Antibody Fv design against a DUF4325 domain-containing protein

The target is a DUF4325 domain-containing protein from the Patescibacteria group.

Target sequence, possibly a single domain of the protein: MTIQISKYGSLLVSRPAGHDAYLSAKAYLLNDSLDKIELDFSGVEVMTPSWLDEFLTPLKKEYGNKVELKFIENPTVQASLATISASEGK

Starting Fv, numbered sequentially along each chain: VH: QVQLQQWGAGLLKPSETLSLTCAVYGGSLLSGDWSWIRQPPGKGLEWIGEIDPKRSTDYNPSLKSRVTMSVDTSKNQFSLKVSSVTAADTAVYFCARESQVLRALDVWGKGTTVTVSS VL: QSVLTQPPSASGTPGQRVSISCSGSSSEKLGDNVWWYQQLPGTAPKLLIFLKQIHPSGVPDRFSGSKSGTSASLAISGLRSEDEADYYCAARGKSQGDSVFGTGTKVTVL

Structure prediction before any mutation:
């Protein structure tokens, strides 16, 4: 299954908006039988670590290695990923 | 900071079972994904498999029939077994942590040399 | 199975730019993300860079990556003697998620 991140907006900047996006994905798109979840970041203009942490962190806790990232070349997406990755294992 | 120490038998005869252990320091085994990689002398890296202690284990398809990975959460350790070894299994074996966000092998053990004699 | 092909060697003089290619040999089956690892002589590999510019603290900005289609490249600008090492690209299979390493490139500083 592929989740188009830009469906939640092109300016993805606040923690509450990220949390709401996760709850929406969980309610309408996700189920226990999924083999793979692809996150497509095309169309994102601005992302912050706060938004991404509220969406990606709980998704990874539930689905682990089934979650794959696509089209992450946007500099703010890469910076957000780097920030969240640096705090990993704490 | 996460650190890895690895050990195991370095000299085997053909048909024996290779057994290696990796201890995790500075972090919880339950909070990460853990991999084994090997490198034959003078050759490149070969991924053996990874284990997510909460979910599943994935193996290199070419090795899958002979490979078992396991965890010991009480000791914060993970292990590799390779059955029915041959000279082709002679290599340096590395344990590594896979980061969850980027799925990068961002912490590596120092390696254990395993030689399979004739 | 899937293979990532790299040139066996590359070389340059101090201050020059060296590029290392990494290409899939047979498969639309590899994911879009590429990792690069550096292995200094006698040591374990270490993570150098993810995709274009995500790297651990301590990796100089003179290391950069790029990707186009099934091909990726690592560039080392301002080549220094300490860059003499083996370099491996990596990717993941789309169907099984298995990791695939490139064939490796030995970089020599002349």
């Amino acid at each position: 299954m592929t989740i188009q991140i830009s469906k939640y907006g092109s300016l993805l900047v606040s923690r509450p908006a990220g949390h709401d996006a996760y709850l929406s994905a969980k309610a309408y798109l996700l189920n226990d039988s999924l083999d793979k979840i692809e996150l497509d970041f095309s169309g994102v203009e601005v992302m912050t670590p706060s938004w991404l942490d509220e969406f990606l962190t709980p998704l990874k806790k539930e689905y682990g290695n089934k979650v794959e990232l696509k089209f992450i070349e946007n500099p703010t997406v890469q910076a957000s990923l780097a920030t969240i990755s640096a705090s990993e294992g704490k | 900071q996460v650190q890895l120490q690895q050990w195991g038998a370095g000299l085997l005869k053909p048909s024996e079972t290779l057994s290696l252990t990796c201890a995790v320091y500075g972090g919880s085994l339950l909070s990460g994904d853990w991999s084994w990689i090997r490198q034959p002398p003078g050759k490149g890296l070969e991924w053996i498999g990874e284990i997510d202690p909460k979910r599943s284990t994935d193996y290199n398809p070419s090795l899958k029939s002979r490979v078992t990975m396991s965890v010991d959460t009480s000791k914060n350790q993970f292990s590799l077994k390779v059955s029915s070894v041959t000279a082709a299994d002679t290599a340096v074996y590395f344990c590594a942590r896979e980061s969850q966000v980027l799925r990068a092998l961002d912490v590596w053990g120092k390696g254990t040399t395993v030689t399979v004699s004739s | 199975q899937s293979v990532l092909t790299q040139p066996p060697s590359a070389s340059g003089t101090p201050g020059q730019r060296v590029s290392i290619s990494c290409s899939g040999s047979s498969s639309e089956k590899l994911g879009d993300n590429v990792w690069w690892y550096q292995q200094l002589p006698g040591t374990a590999p270490k993570l150098l860079i993810f995709l274009k510019q995500i790297h651990p603290s301590g990796v100089p900005d003179r290391f950069s990556g790029s990707k186009s289609g099934t091909s990726a490249s690592l560039a080392i600008s301002g080549l220094r003697s300490e860059d003499e090492a083996d370099y491996y690209c990596a990717a993941r299979g789309k169907s099984q998620g298995d990791s695939v390493f490139g064939t490796g490139t030995k970089v020599t500083v002349l």

All structures and changes in binding described here come from computation, not experiment.

1. The first candidate combines heavy-chain Arg103Leu in CDR-H3 with light-chain Gln53Tyr and Ile54Met in CDR-L2. Arg103 rests against target Asn65 and hydrogen-bonds to its backbone, while sitting near the like charge of target Lys60. Ile54 lies against target Gln78 and Ala82, and Gln53 has no consistent partner. Predicted binding is far weaker, so the starting design remains the running best. The complex cannot be modelled reliably. Leucine's side chain cannot donate a hydrogen bond to Asn65, which may matter, but any of the replacements could be responsible.

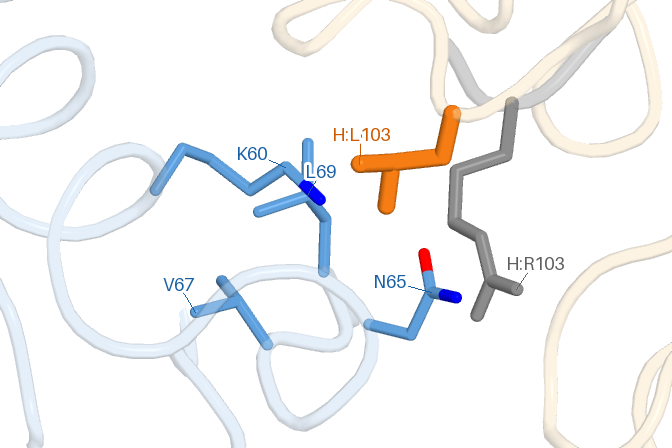
Heavy-chain Arg103Leu, with the old side chain in gray, the new one in orange, and target Lys60, Asn65, Val67 and Leu69 in blue. Dashes in these pictures mark polar contacts in a single prediction; only those that persist from model to model count as bonds in the text.

2. Heavy-chain Gln100Lys in CDR-H3 is paired with light-chain Gly97Arg in CDR-L3. Gln100 hydrogen-bonds through its backbone to target Lys60 and Glu88, whereas Gly97 makes no lasting contact. The candidate ranks far worse than the running best and is dropped. No dependable binding geometry emerges, and the effects of the two added positive charges cannot be separated here.

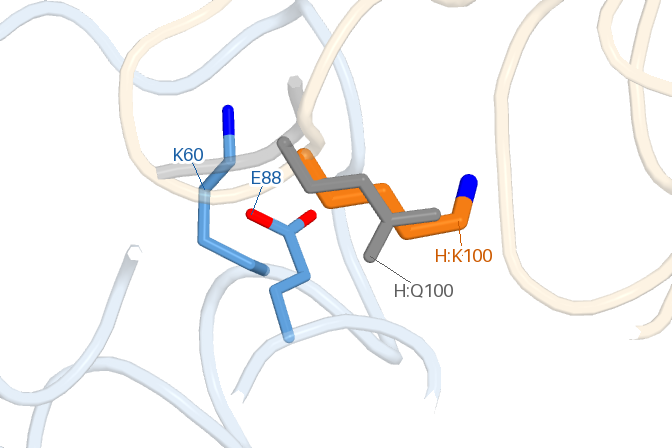
Heavy-chain Gln100Lys beside target Lys60 and Glu88.

3. Heavy-chain Gln100Lys now comes alone, again changing the residue whose backbone bonds to target Lys60 and Glu88. It is predicted to bind far worse than the starting design, which stays the running best. The placement of the Fv is again uncertain. Lysine at this position is thus enough to cause the drop in the starting sequence, though there are no contacts to show why.

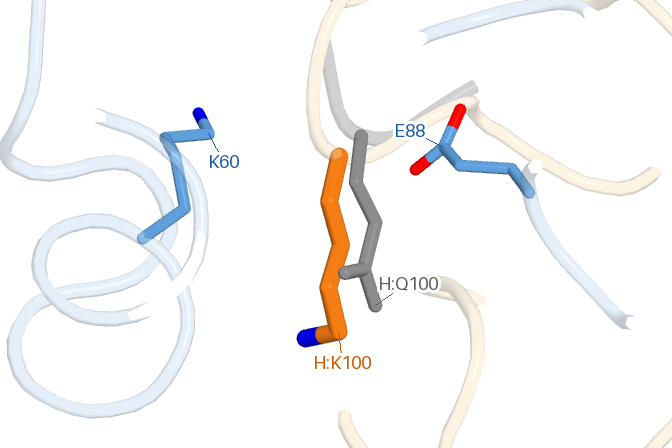
Target Lys60 and Glu88 with the heavy-chain Gln100Lys replacement.

4. Three heavy-chain replacements come together: Gly32Phe in CDR-H1, and Ser99Lys and Ala104Tyr in CDR-H3. Ser99 only grazes target Glu88, and the other two residues have no regular contact. This candidate is predicted to bind better and becomes the running best. Phe32 lies against the target loop at Glu88 and Gly89, and Tyr104 brushes target Ser85. Lys99 runs alongside Glu88 and hydrogen-bonds to the backbone of Ser85 and Glu88. Meanwhile, heavy-chain Val101 loses its contact with target Ile84, and heavy-chain Arg103 its bond to the backbone of target Asn65. The larger side chains probably reach surface that was unused, and lysine suits the carbonyls and acidic residue at the end of this helix, but the gain belongs to the set.

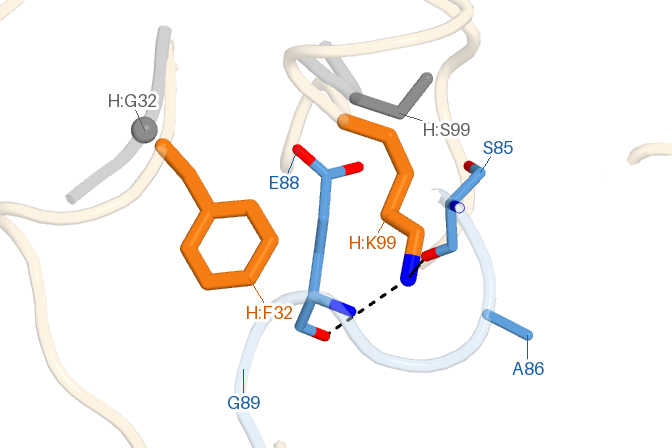
Heavy-chain Ser99Lys and Gly32Phe with target Ser85, Ala86, Glu88 and Gly89.

5. This candidate carries heavy-chain Val101Ile in CDR-H3 and light-chain Gly97Arg. Val101 touches target Ser85 and Glu88 and bonds to Glu88 through its own backbone, while Gly97 still has no partner. The pair is predicted to improve binding, and both replacements enter the running best. Ile101 keeps valine's contacts and also reaches target Leu56, Lys60 and Ile84. Arg97 makes no persistent contact. Elsewhere, light-chain Gln96 meets target Glu68, and light-chain Leu51 leaves target Ile72. Isoleucine's extra carbon plausibly fills a largely hydrophobic recess between the target helices, although a contribution from Arg97 cannot be excluded.

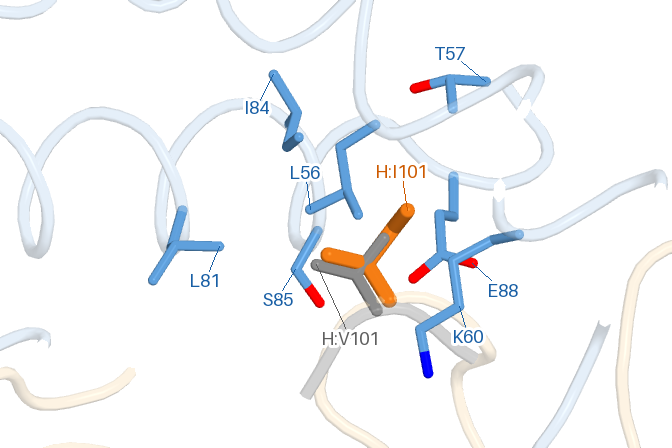
Heavy-chain Val101Ile among target Leu56, Lys60, Ile84, Ser85 and Glu88.

6. Heavy-chain Glu98Gln removes the charge from a CDR-H3 residue that has no stable contact with the target. The candidate ranks worse than the running best, so Glu98 stays. Gln98 does not engage the target either, but heavy-chain Asp58 gains a hydrogen bond to target Asn65 and heavy-chain Arg103 stops packing against that residue. The effect appears indirect, perhaps because the glutamate helps hold CDR-H3 in shape.

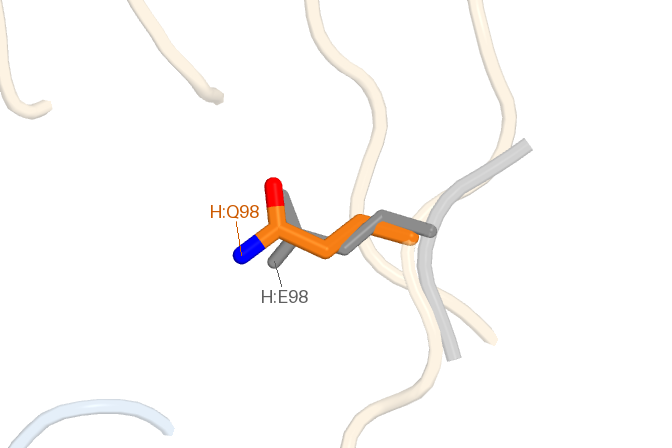
Heavy-chain Glu98Gln, with no target residue near enough to be drawn.

7. Heavy-chain Lys99Tyr replaces the lysine that bonds to the backbone of target Ser85 and lies along Glu88. It is predicted to impair binding severely, and the running best is unchanged. The model yields no trustworthy arrangement of the complex. A likely reason is that a rigid, neutral ring cannot do the work of a flexible, positively charged donor beside backbone carbonyls and a glutamate.

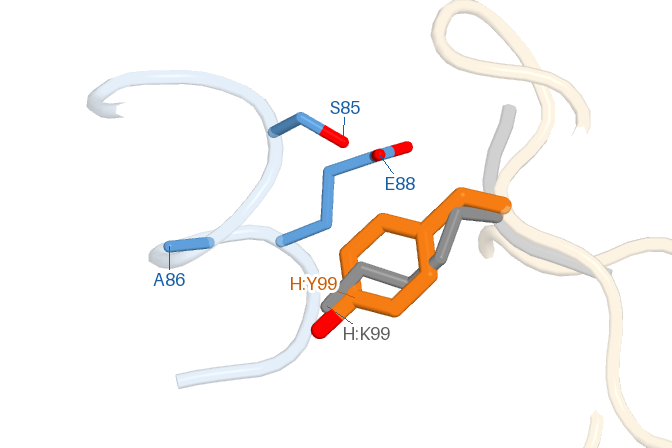
Heavy-chain Lys99Tyr, overlaid on the earlier design's pose, with target Ser85, Ala86 and Glu88.

8. Heavy-chain Lys99Arg is combined with light-chain Asp32Gln in CDR-L1 and Lys52Phe in CDR-L2. Lys99 engages target Ser85 and Glu88, and Lys52 skims target Glu73 and Gln78. Asp32 lies across target Lys70, Phe71 and Ile72, bonding to the backbone of the latter two, close to the like charge of Glu73. Predicted binding is about the same, and the running best is retained. Arg99 bonds to the backbone of Ser85 and Glu88 and rests against Glu88, much as lysine can. Gln32 keeps only the bond to Phe71, and Phe52 makes glancing contact with Gln78. Arginine seems a workable substitute at heavy-chain position 99, though gains and losses among the replacements may cancel.

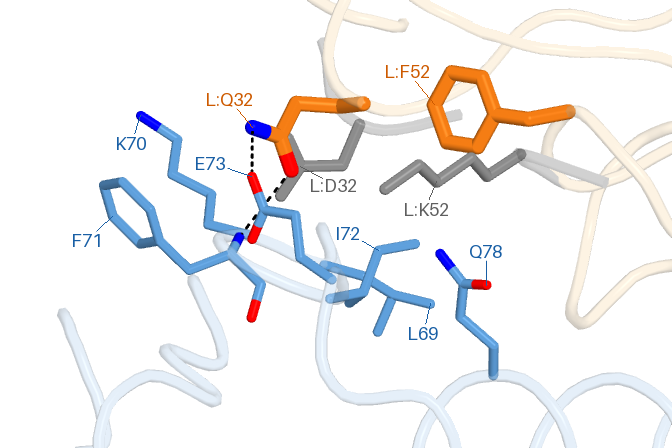
Light-chain Asp32Gln and Lys52Phe with target Leu69 through Glu73 and Gln78.

9. Heavy-chain Ile101Glu puts an acid where isoleucine contacts target Leu56, Lys60, Ile84, Ser85 and Glu88. Predicted binding is much weaker than for the running best, which keeps Ile101. No reliable complex is obtained. Burying a carboxylate against Leu56 and Ile84, close to Glu88, probably costs more than any attraction to Lys60 returns.

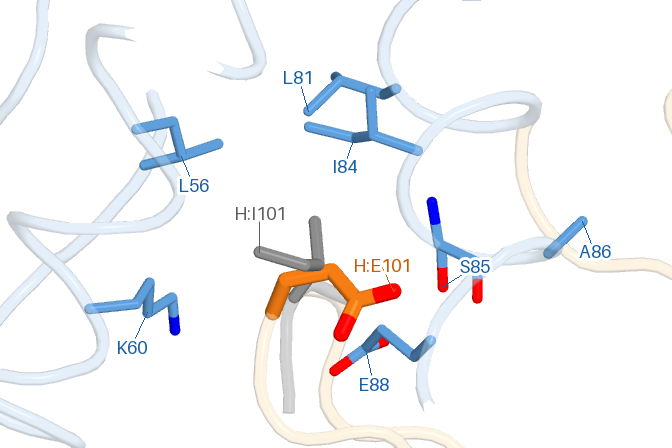
Heavy-chain Ile101Glu, placed on the earlier design's pose, among target Leu56, Lys60, Ile84, Ser85 and Glu88.

10. Heavy-chain Ile101Tyr exchanges the same isoleucine, seated against target Leu56, Ile84 and their neighbours, for an aromatic residue. This candidate ranks far worse than the running best and is not kept. Its position on the target is unresolved. The recess may be too small for tyrosine's long, flat side chain, or poorly suited to its hydroxyl.

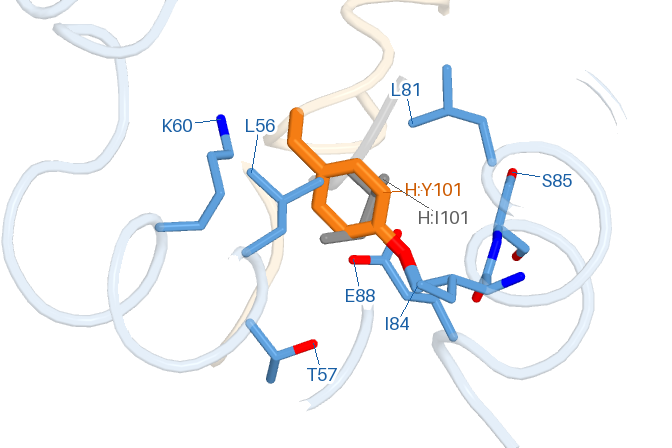
Heavy-chain Ile101Tyr with target Leu56, Thr57, Lys60, Leu81, Ile84, Ser85 and Glu88.

11. Heavy-chain Lys99Tyr and Ile101Met together change the donor to the backbone of target Ser85 and the side chain that meets target Leu56 and Ile84. The pair is predicted to bind far worse, leaving the running best in place. There is no credible model of the contacts. Lys99Tyr alone has a similarly large effect, so this says little about methionine at position 101.

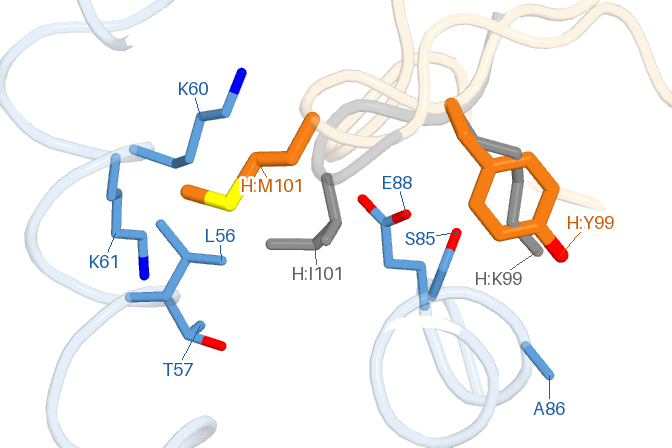
Heavy-chain Ile101Met and Lys99Tyr, superposed on the earlier design's pose, near target Leu56, Lys60, Ser85 and Glu88.

12. Heavy-chain Gln100Leu comes with light-chain Asp32His and, in CDR-L3, Gln96Leu. Gln100 makes its backbone bonds to target Lys60 and Glu88, Asp32 spans target Lys70 to Ile72, and Gln96 touches target Glu68. The candidate ranks worse than the running best and is set aside. Leu100 preserves the backbone bonds, and Leu96 spreads over target Lys36, Lys66, Val67 and Glu68. His32 contacts Glu68 and Lys70, with a bond from its backbone to Glu68, but gives up the bonds to Phe71 and Ile72. Light-chain Phe50 and Leu51 shift toward target Ile72, releasing Ala82 and Gln78 respectively, and heavy-chain Arg103 loses a hydrogen bond to target Asn65. The added packing may not make up for the lost polar contacts and the looser fit along the helix.

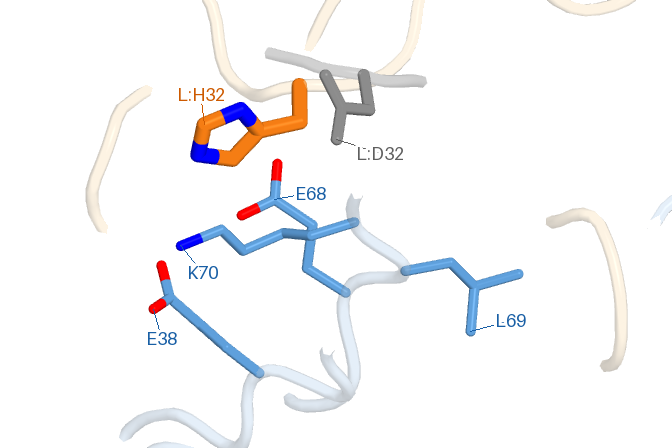
Light-chain Asp32His, with the old binder overlaid on the new pose, beside target Glu38, Glu68, Leu69 and Lys70.

13. The replacements here are heavy-chain Lys54Thr in CDR-H2, heavy-chain Lys99Glu and light-chain Asp32Ser. Lys54 just reaches target Lys61, Lys99 engages target Ser85 and Glu88, and Asp32 lies along target Lys70 to Ile72. Together they are predicted to impair binding, and none enters the running best. Thr54 has no regular contact, and Ser32 only brushes target Leu69. Glu99 touches Ser85 without a hydrogen bond. In the heavy chain, Phe32 and Gln100 both let go of Glu88, and Ile101 leaves target Leu56. This pattern suggests repulsion between Glu99 and target Glu88, although the other replacements may share the cost.

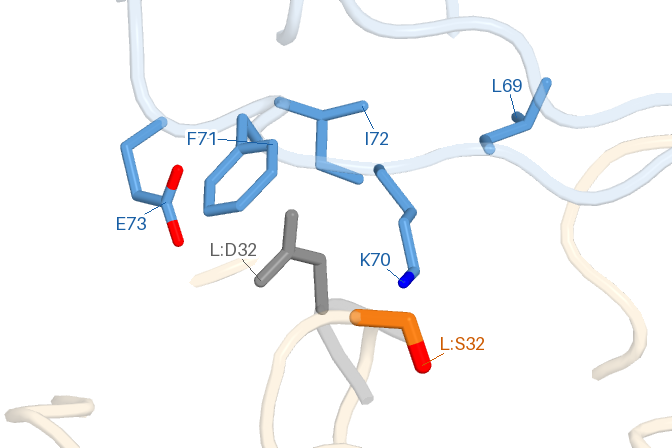
Light-chain Asp32Ser next to target Leu69 through Glu73.

14. Heavy-chain Ile101His is joined by light-chain Asn33Phe in CDR-L1 and light-chain Gln96Asn. Ile101 occupies the recess between the target helices, Asn33 lightly touches target Leu69 and Ile72, and Gln96 rests on target Glu68. Predicted binding is weaker, so the running best stands. Phe33 now lies against Leu69 and Ile72, and Asn96 hydrogen-bonds to Glu68. His101 contacts target Leu56, Thr57, Lys60 and Ile84 but loses Ser85 and Glu88. New hydrogen bonds form elsewhere, to target Asp35, Glu62 and Asn65, while heavy-chain Arg103 disengages from Asn65. The losses in CDR-H3 plausibly outweigh the gains around it.

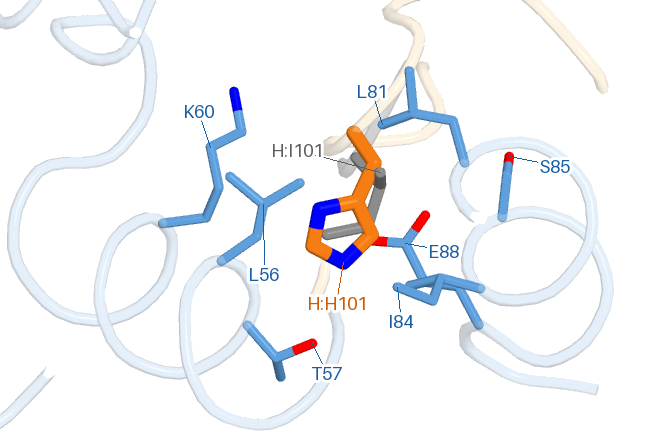
Heavy-chain Ile101His surrounded by target Leu56, Thr57, Lys60, Ile84, Ser85 and Glu88.

15. Heavy-chain Gln100Lys is applied alone to the running best, where Gln100 still bonds through its backbone to target Lys60 and Glu88. The candidate is predicted to bind better and takes over as the running best. Lys100 keeps the same bonds, and heavy-chain Arg103 no longer sits close to the positive charge of Lys60. Relief of that repulsion may help, but the contacts at position 100 do not explain the reversal from candidate 3. The effect of this replacement evidently depends on the background supplied by candidates 4 and 5.

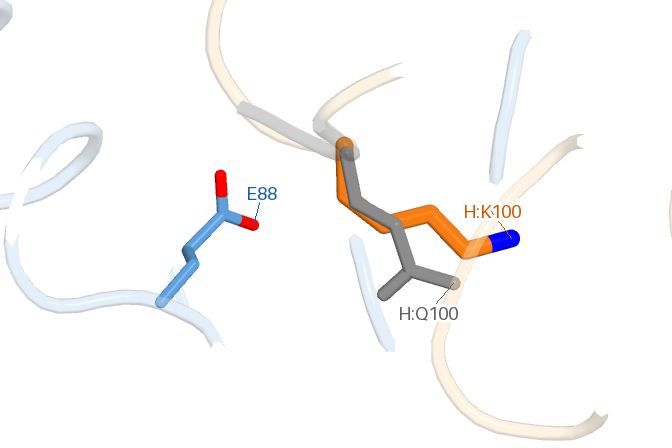
Heavy-chain Gln100Lys near target Glu88.

16. Heavy-chain Asp33Tyr in CDR-H1 is combined with light-chain Asp32His and, in CDR-L3, Lys94Ser. Asp33 hydrogen-bonds to target Asn65, Asp32 now merely sits near the like charge of target Glu73, and Lys94 has no consistent contact. The candidate ranks far worse, and the running best is kept. Tyr33 bonds to the backbone of Asn65, His32 rests on target Lys70 and Phe71, and Ser94 remains unengaged. Heavy-chain Asp58 gains a bond to Asn65, while heavy-chain Arg103 loses its own and is again near target Lys60. Light-chain Phe50 leaves target Ala82 as light-chain Leu51 meets target Ile72. Disruption of the polar network around Asn65 is a plausible cause, though no replacement is tested alone.

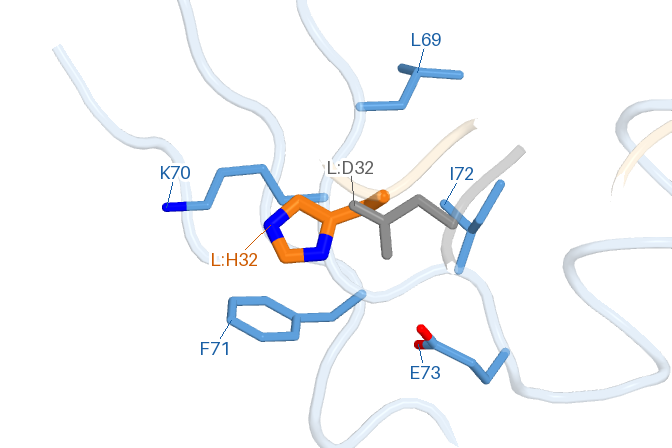
Light-chain Asp32His alongside target Leu69 through Glu73.

The best design overall is candidate 15, which has a confidently modelled interface and is predicted to bind far better than the start. It carries heavy-chain Gly32Phe, Ser99Lys, Gln100Lys, Val101Ile and Ala104Tyr, with light-chain Gly97Arg.

Final Fv: VH: QVQLQQWGAGLLKPSETLSLTCAVYGGSLLSFDWSWIRQPPGKGLEWIGEIDPKRSTDYNPSLKSRVTMSVDTSKNQFSLKVSSVTAADTAVYFCAREKKILRYLDVWGKGTTVTVSS VL: QSVLTQPPSASGTPGQRVSISCSGSSSEKLGDNVWWYQQLPGTAPKLLIFLKQIHPSGVPDRFSGSKSGTSASLAISGLRSEDEADYYCAARGKSQRDSVFGTGTKVTVL

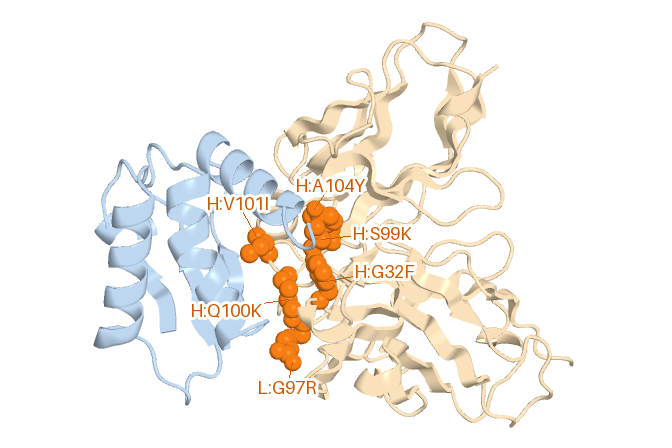
The whole final complex, with the target in pale blue, the Fv in pale orange and the side chains that differ from the start as orange spheres.

The predictions favor an interface built on CDR-H3. Heavy-chain position 101 does best with a medium-sized, branched aliphatic side chain, isoleucine, against target Leu56, Lys60 and Ile84, with heavy-chain Leu102 beside it on target Leu81 and Ser85. Heavy-chain position 99 favors a long, positive donor, lysine or probably arginine, for the backbone of target Ser85 and Glu88, while heavy-chain Phe32 covers the adjoining loop. Heavy-chain position 100 contacts the target through its backbone, and lysine is favored there only with the earlier retained replacements in place.

Around this core, the favored design keeps heavy-chain Asp33 and Arg103 as polar partners of target Asn65, and retains heavy-chain Glu98 despite its lack of direct contact. The hydrophobic light-chain residues Phe50, Leu51 and Ile54 cover the target helix at Gln78 and Ala82, and light-chain Gln96 meets target Glu68.

The predictions argue against tyrosine at heavy-chain position 99 or 101 and against glutamate at 101. Glutamate at heavy-chain 99, histidine at heavy-chain 101 and histidine at light-chain 32 are also suspect, though each appears only in combinations. Extra contacts at the rim are not favored when they come with a loss of the CDR-H3 contacts to target Asn65 or Glu88.